The target is a phage repressor protein from Halobacteria. The site in question is a stretch of helical surface, with aromatic side chains among charged ones, bordered by a short loop and the protein's N-terminal tail.

Target sequence: MVKRVKWLSKIDYFIFEFFDDHDIEVSPKVLAANIGYDAGYAGKRLRALSTSGLLQQNENDLYELSDLGREFLAGDLATDEVEALDPSEQ

Starting nanobody: EVQLVESGGGLVQPGGSLRLSCAASGFTGRILGESWVRQAPGKGLEWIGRINRRGSTYYNPSLQSLVTISRDNSKNTLYLQMNSLRAEDTATYYCARLVMDFDGLGYYWGQGTTVTVSS

Backbone model:
């Protein structure tokens, strides 16, 4: 049996995989190149994930894991907590 | 095919102890967390606790003194140790996984194993 969070898209898995493996700050272009996606689309998802609070954009316009994003990757958020972070509802 | 298979349930006397197992197979994504929940007959789901990716455990405060969650990564198996069992612990016990894979974030549940605490 499975329940899924629908607002997360396929590219978001690769974005989180990147940050899980490389806990650094990156530009949309560098991220896109590393995960094999179009930079425009990667940038759109980076902004959405920042709106959700799972990522944050720093003062140098680079993206990184937020504290909440670290909790998410550690397995400290329940599914309904992640569903509540839907950026389209903010 | 992904599977979570709970085992170790059965009939136990009040005051007894029981260890449940959850064997996992077929998962390909990133396992974010693993948990135990239970459902007593005619009741809703009750969260027991979880173990995160780093091995830290978190418990329902009302059950914390009675249960212990552990994991053996080499056997891909999650455990629930229960002590001082009472009639109110009669329930179906489920293990669950929070997994990030190509289809997104998924919360997977097994079929459950039934524990009956009775004289």
């Amino acid at each position: 049996m499975v329940k899924r969070v629908k607002w997360l898209s396929k590219i978001d898995y690769f974005i989180f995989e990147f940050f899980d493996d490389h806990d650094i700050e990156v530009s949309p272009k560098v991220l896109a190149a590393n995960i094999g996606y179009d930079a425009g689309y990667a940038g759109k998802r980076l902004r959405a994930l920042s709106t959700s609070g799972l990522l944050q954009q720093n003062e140098n316009d680079l993206y990184e894991l937020s504290d909440l994003g670290r909790e998410f990757l550690a397995g400290d958020l329940a599914t309904d907590e992640v569903e509540a972070l839907d950026p389209s509802e903010q | 095919e992904v599977q979570l298979v709970e085992s170790g349930g059965g009939l136990v006397q009040p005051g007894g102890s029981l260890r449940l197992s959850c064997a996992a197979s077929g998962f390909t994504g990133r396992i974010l967390g693993e948990s135990w929940v239970r459902q007593a007959p005619g009741k809703g789901l009750e969260w027991i606790g979880r173990i995160n990716r780093r091995g830290s455990t978190y418990y329902n405060p009302s059950l914390q003194s009675l249960v212990t969650i552990s994991r053996d990564n080499s056997k891909n198996t999650l455990y629930l140790q229960m002590n001082s069992l009472r009639a109110e612990d009669t329930a179906t016990y489920y293990c669950a996984r929070l997994v990030m894979d190509f289809d997104g974030l998924g919360y997977y549940w097994g079929q459950g194993t039934t524990v009956t605490v009775s004289s």

Residues are numbered sequentially along each chain, not by an antibody scheme. At the outset, the binder's CDR1 meets target E17, D20, D21, F72 and L73, and its CDR2 reaches D20 and the stretch from L73 to D76. Its CDR3 covers target Y13, F14 and F16 and runs alongside the tail.

Each round alters the best design so far, called the incumbent. All structures and effects on binding are computed, and none has been tested by experiment.

## Round 1: F102E

Computationally, the binder carrying F102E binds less well than the starting design. In CDR3, F102 rests against target Y13 and F14. Glutamate keeps both neighbors and adds a salt bridge to target K10. In this setting the charge pair may not repay the loss of an aromatic ring, and the starting design remains the incumbent.

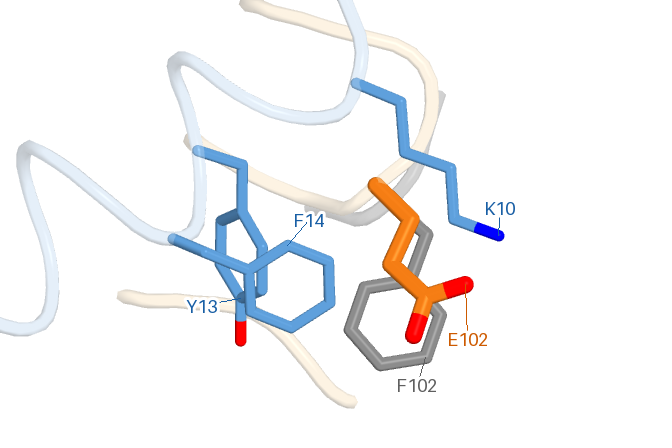
F102E beside target K10, Y13 and F14, with the old side chain in gray, the new one in orange and target residues in blue. Dashes in these pictures mark polar contacts in a single prediction; the discussion ignores those that don't recur across predictions.

## Round 2: R30M

With R30M, the binder is expected to bind more tightly. The CDR1 arginine forms salt bridges with target E17, D20 and D21. Methionine gives these up and settles against target Y13, F16, D20 and L73, while binder M100 gains contact with target L8 and D12. Exposed salt bridges compete with water, so covering nonpolar surface is plausibly worth more here. R30M is kept.

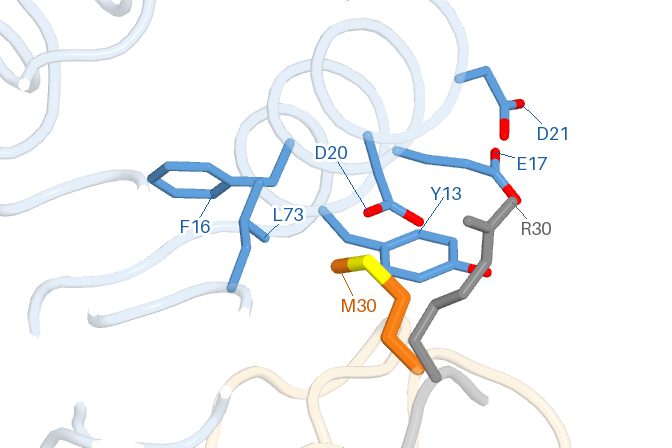
R30M among target Y13, F16, E17, D20, D21 and L73.

## Round 3: D101S

With D101S, the predicted affinity for the target rises. The CDR3 aspartate pairs with target R4, whereas serine only grazes target Y13. Binder D103 also loses contact with that arginine. The contacts do not explain the gain, although a small neutral side chain may be easier to accommodate than a charged one. D101S is carried forward.

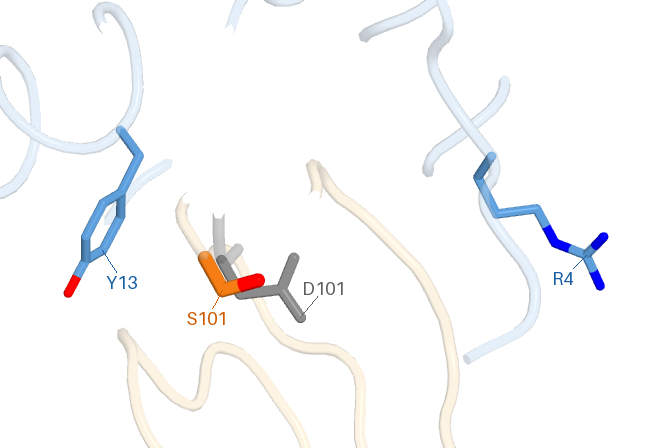
D101S with target R4 and Y13.

## Round 4: F102E

If F102E is engineered into the present incumbent, the target is predicted to find it a tighter partner. Glutamate again bridges to target K10 and preserves contact with Y13 and F14. The same change was unfavorable before R30M and D101S, so context matters. Removing the neighboring negative charge at binder position 101 may help, but that explanation is not tested on its own. F102E joins the incumbent.

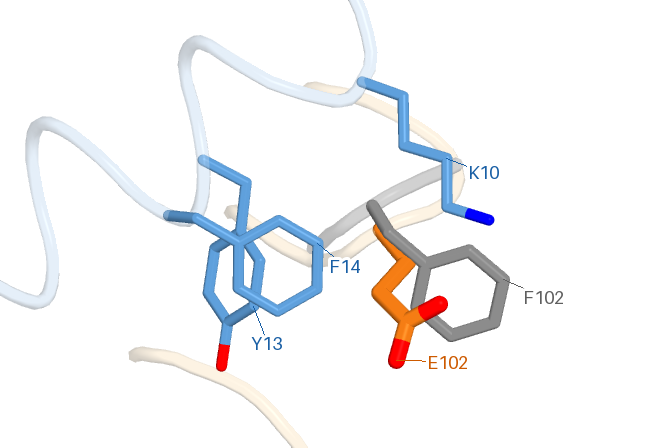
F102E next to target K10, Y13 and F14.

## Round 5: R53F

The computed verdict on R53F is a severely impaired binder. In CDR2, R53 forms a salt bridge with target D20, donates a hydrogen bond to the backbone of L73 and lies against A74. Phenylalanine retains only a main-chain hydrogen bond to target A74. The ring cannot replace arginine's polar interactions, which probably accounts for the loss, and R53 stays.

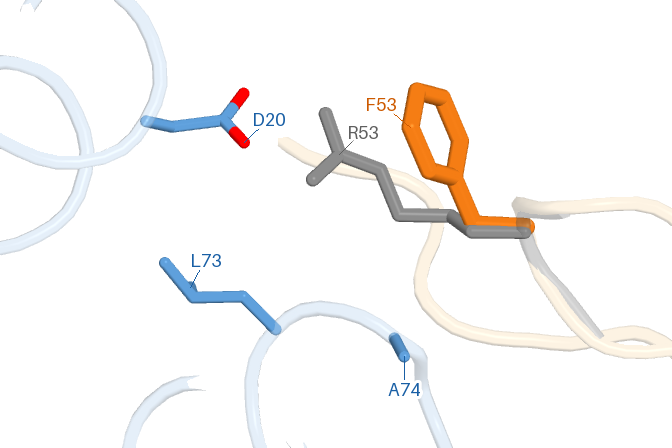
R53F with target D20, L73 and A74.

## Round 6: L32F

Introduced into the incumbent, L32F produces no net change in modeled binding. The CDR1 leucine sits against target F72 and L73, and phenylalanine touches both while also reaching G75. Leucine seems to cover this hydrophobic patch well enough already, and it is retained.

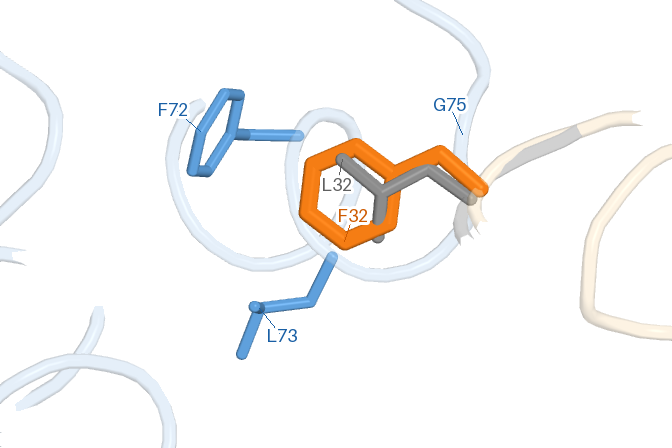
L32F against target F72, L73 and G75.

## Round 7: Y107E

The binder carrying Y107E is computed to bind comparably to the incumbent. Y107 in CDR3 contacts target R4 and T79 and shares a backbone hydrogen bond with V2. Glutamate hydrogen-bonds to target T79, and its backbone pairs with K3 instead. Binder L105 likewise switches its backbone partner from target R4 to V5. The tail appears to trade one arrangement for a similar one, and the change is not adopted.

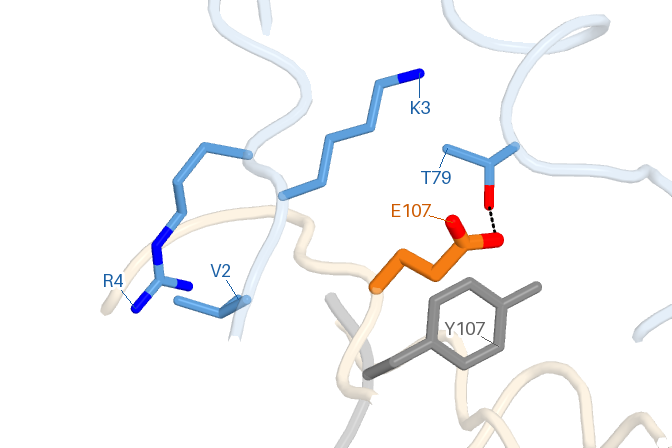
Y107E with target V2, K3, R4 and T79.

## Round 8: E102V

With E102V, the binder is expected to bind about as tightly as the incumbent. Valine loses the salt bridge to target K10 but still touches K10, Y13 and F14. The bridge therefore looks dispensable, a reason for caution in crediting it with the gain in round 4. The incumbent keeps E102.

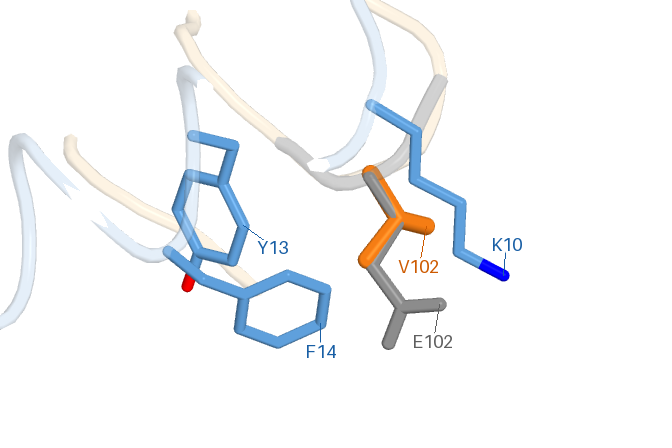
E102V beside target K10, Y13 and F14.

## Round 9: V99L

With V99L, the predicted affinity falls. The CDR3 valine only brushes target M1, and the longer leucine makes fuller contact. Meanwhile, binder L98 leaves target T79, and binder D103 loses its backbone hydrogen bond to target K3. The added bulk seems to cost the loop more than it gains locally, so V99 remains.

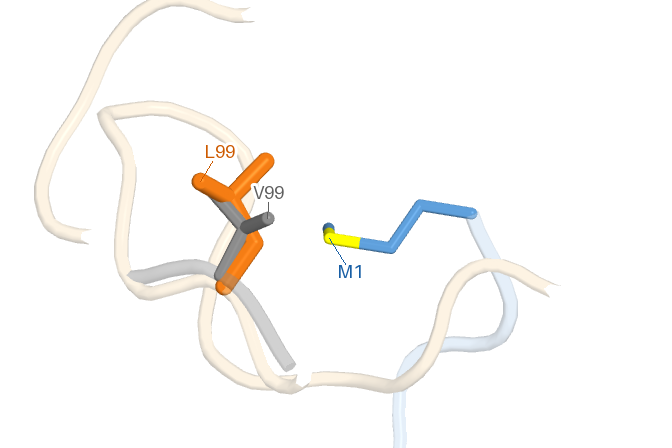
V99L near target M1.

## Round 10: R54F

If R54F is built into the binder, the target is predicted to find it an essentially unchanged partner. At this CDR2 position, both side chains lie against target A74, but only arginine bridges to D76. That charge pair appears to contribute little, in contrast to the interactions of binder R53 next door. The incumbent stands.

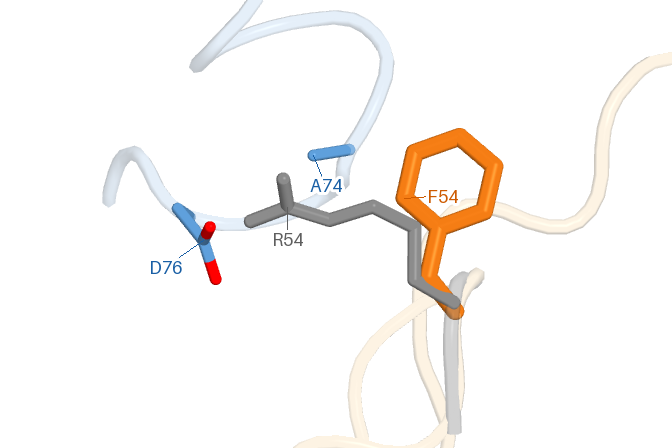
R54F with target A74 and D76.

## Round 11: G106Y

For G106Y, the prediction is a much weaker binder. G106 in CDR3 lightly touches the target's tail from M1 to R4, and tyrosine presses against M1, V2 and K3. The added contacts do not explain the loss. Glycine may allow a backbone shape or close approach that a large side chain prevents, and it stays in place.

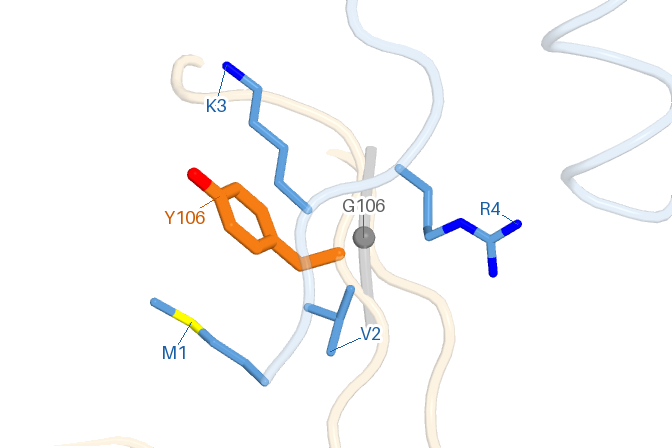
G106Y alongside target M1, V2, K3 and R4.

## Round 12: M30H

Introduced into the incumbent, M30H produces a large loss in predicted binding. M30 in CDR1 nestles among target Y13, F16, E17, D20 and L73. The histidine variant cannot be placed reliably on the target, so its contacts are unknown. A rigid, polar ring may be a poor substitute for a flexible, nonpolar chain here. Methionine is retained.

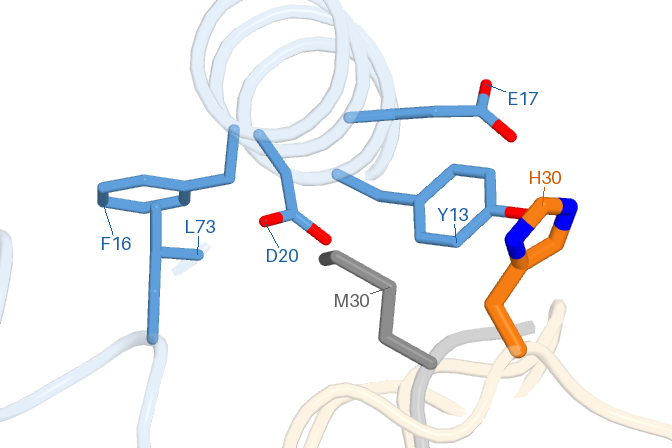
M30H with target Y13, F16, E17, D20 and L73.

## Round 13: N52M and S101L

Computationally, the binder carrying N52M and S101L binds far less well than the incumbent. N52 in CDR2 hydrogen-bonds to target D76, and S101 in CDR3 skims target Y13. The variant has no dependable modeled position. Losing the hydrogen bond, crowding CDR3 or both could be responsible, and the paired changes cannot be told apart. Neither is kept.

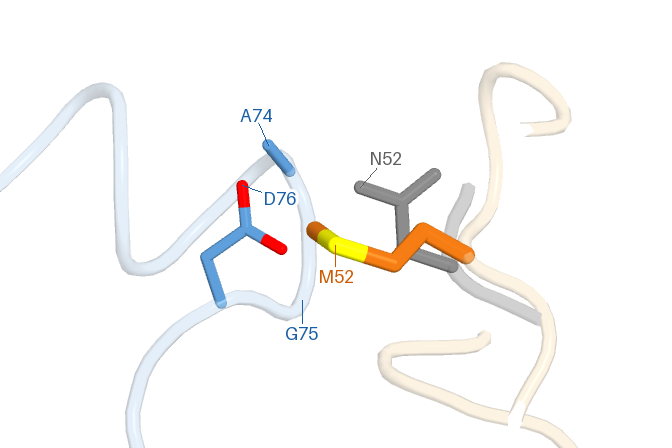
N52M near target A74, G75 and D76, with the variant superimposed on the earlier design's pose.

## Round 14: S101I

With S101I, the binder is expected to bind much less tightly. Where serine grazes target Y13, isoleucine contacts V2. Elsewhere, binder M30, L98 and D103 lose interactions with target D20, T79 and K3, respectively. A bulky, branched residue seems to unsettle CDR3 and its surroundings. This makes S101L a suspect in the previous round without clearing N52M. Serine stays.

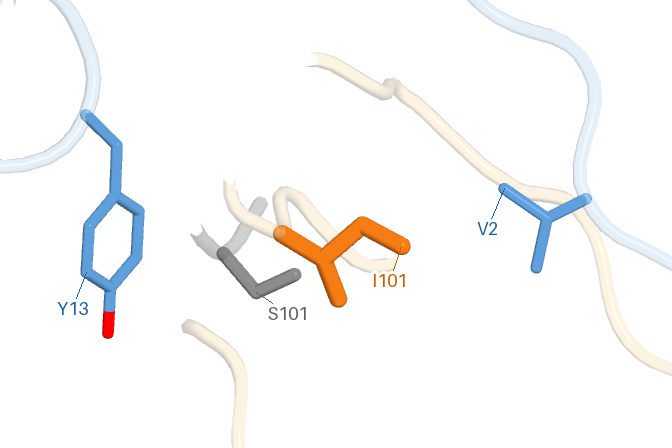
S101I with target V2 and Y13.

## Round 15: L32S

With L32S, the predicted affinity falls sharply. Leucine covers target F72 and L73, and no trustworthy arrangement of the complex emerges with serine. A small polar side chain presumably leaves that hydrophobic patch without a partner, which fits the tolerance for phenylalanine here. The change is discarded.

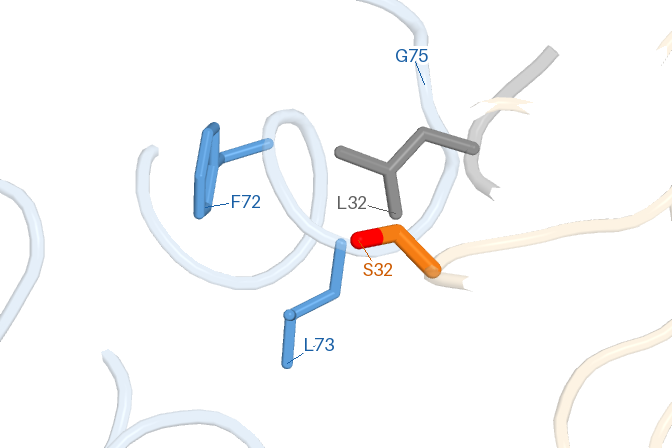
L32S near target F72, L73 and G75.

## Round 16: M100F and E102S

If M100F and E102S are engineered into CDR3 together, the target is predicted to find the binder a tighter partner. M100 contacts target L8, D12 and Y13, while phenylalanine lies among L8, Y13, F16 and F72, an aromatic cluster that should suit a ring. Serine at binder position 102 still touches target K10 and F14 but gives up Y13 and the salt bridge. Better aromatic packing is a plausible cause, though neither change is tried alone. Both are carried forward.

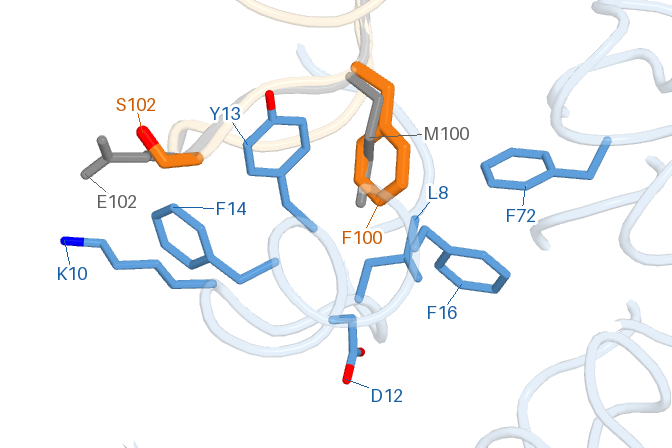
M100F and E102S among target L8, K10, D12, Y13, F14, F16 and F72.

## Round 17: L32T

The computed verdict on L32T is an impaired binder. Leucine's firm contact with target F72 and L73 gives way to glancing contact along F72 to G75. Like serine, threonine is probably too short and polar for this patch. The incumbent keeps L32.

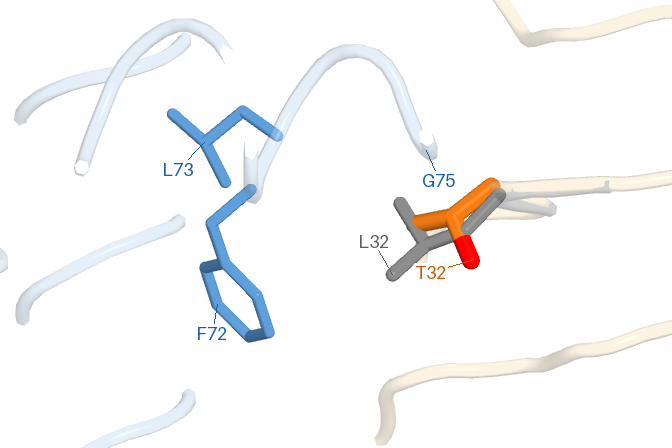
L32T beside target F72, L73 and G75.

## Round 18: R53Y

Introduced into the incumbent, R53Y produces a loss in modeled binding. Tyrosine preserves both the packing and the main-chain hydrogen bond with target A74, but loses the D20 salt bridge and the hydrogen bond to L73. Both aromatic replacements forfeit these polar interactions, which strengthens the inference that they matter. R53 is retained.

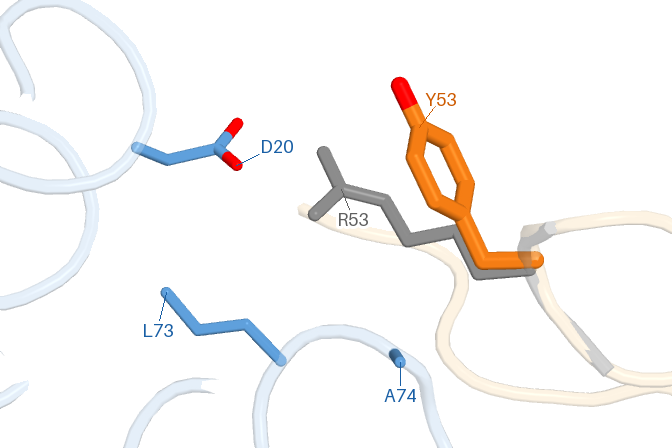
R53Y with target D20, L73 and A74.

## The resulting design

The best design is the one from round 16. It differs from the start by R30M, M100F, D101S and F102S, has a confidently modeled interface, and is predicted to bind far better than the starting nanobody.

Final sequence: EVQLVESGGGLVQPGGSLRLSCAASGFTGMILGESWVRQAPGKGLEWIGRINRRGSTYYNPSLQSLVTISRDNSKNTLYLQMNSLRAEDTATYYCARLVFSSDGLGYYWGQGTTVTVSS

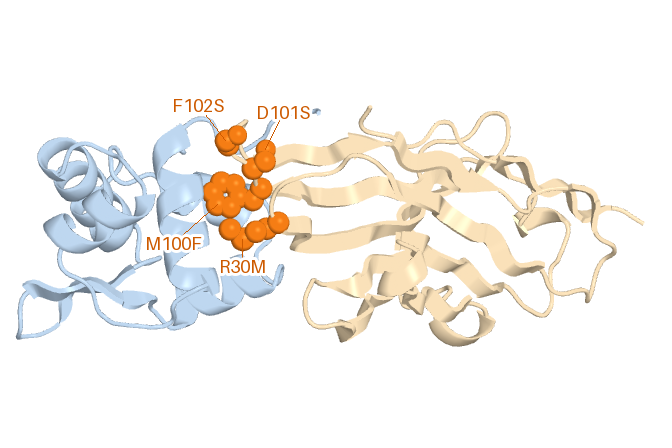
The whole final complex, with the target in pale blue, the binder in pale orange and the side chains that differ from the start as orange spheres.

## What this target wants

The predictions favor hydrophobic coverage of the target surface formed by L8, Y13, F16, F72 and L73. The binder supplies it with methionine at 30, leucine or phenylalanine at 32, leucine at 105 and phenylalanine at 100, the last supported only in combination with S102. Beside this surface, the models prefer arginine at binder position 53, which engages target D20 and the L73 backbone. Binder N52 and Y58 add hydrogen bonds to target D76, and the CDR3 backbone pairs with the target's tail.

Other salt bridges appear less important. Those at binder positions 30, 54, 101 and 102 can be given up without predicted loss, and the preference at 102 depends on the rest of the design. The changes to avoid are small polar residues at 32, histidine at 30, aromatic residues at 53, and extra bulk at 99, 101 and 106, where the predictions favor valine, serine and glycine, respectively.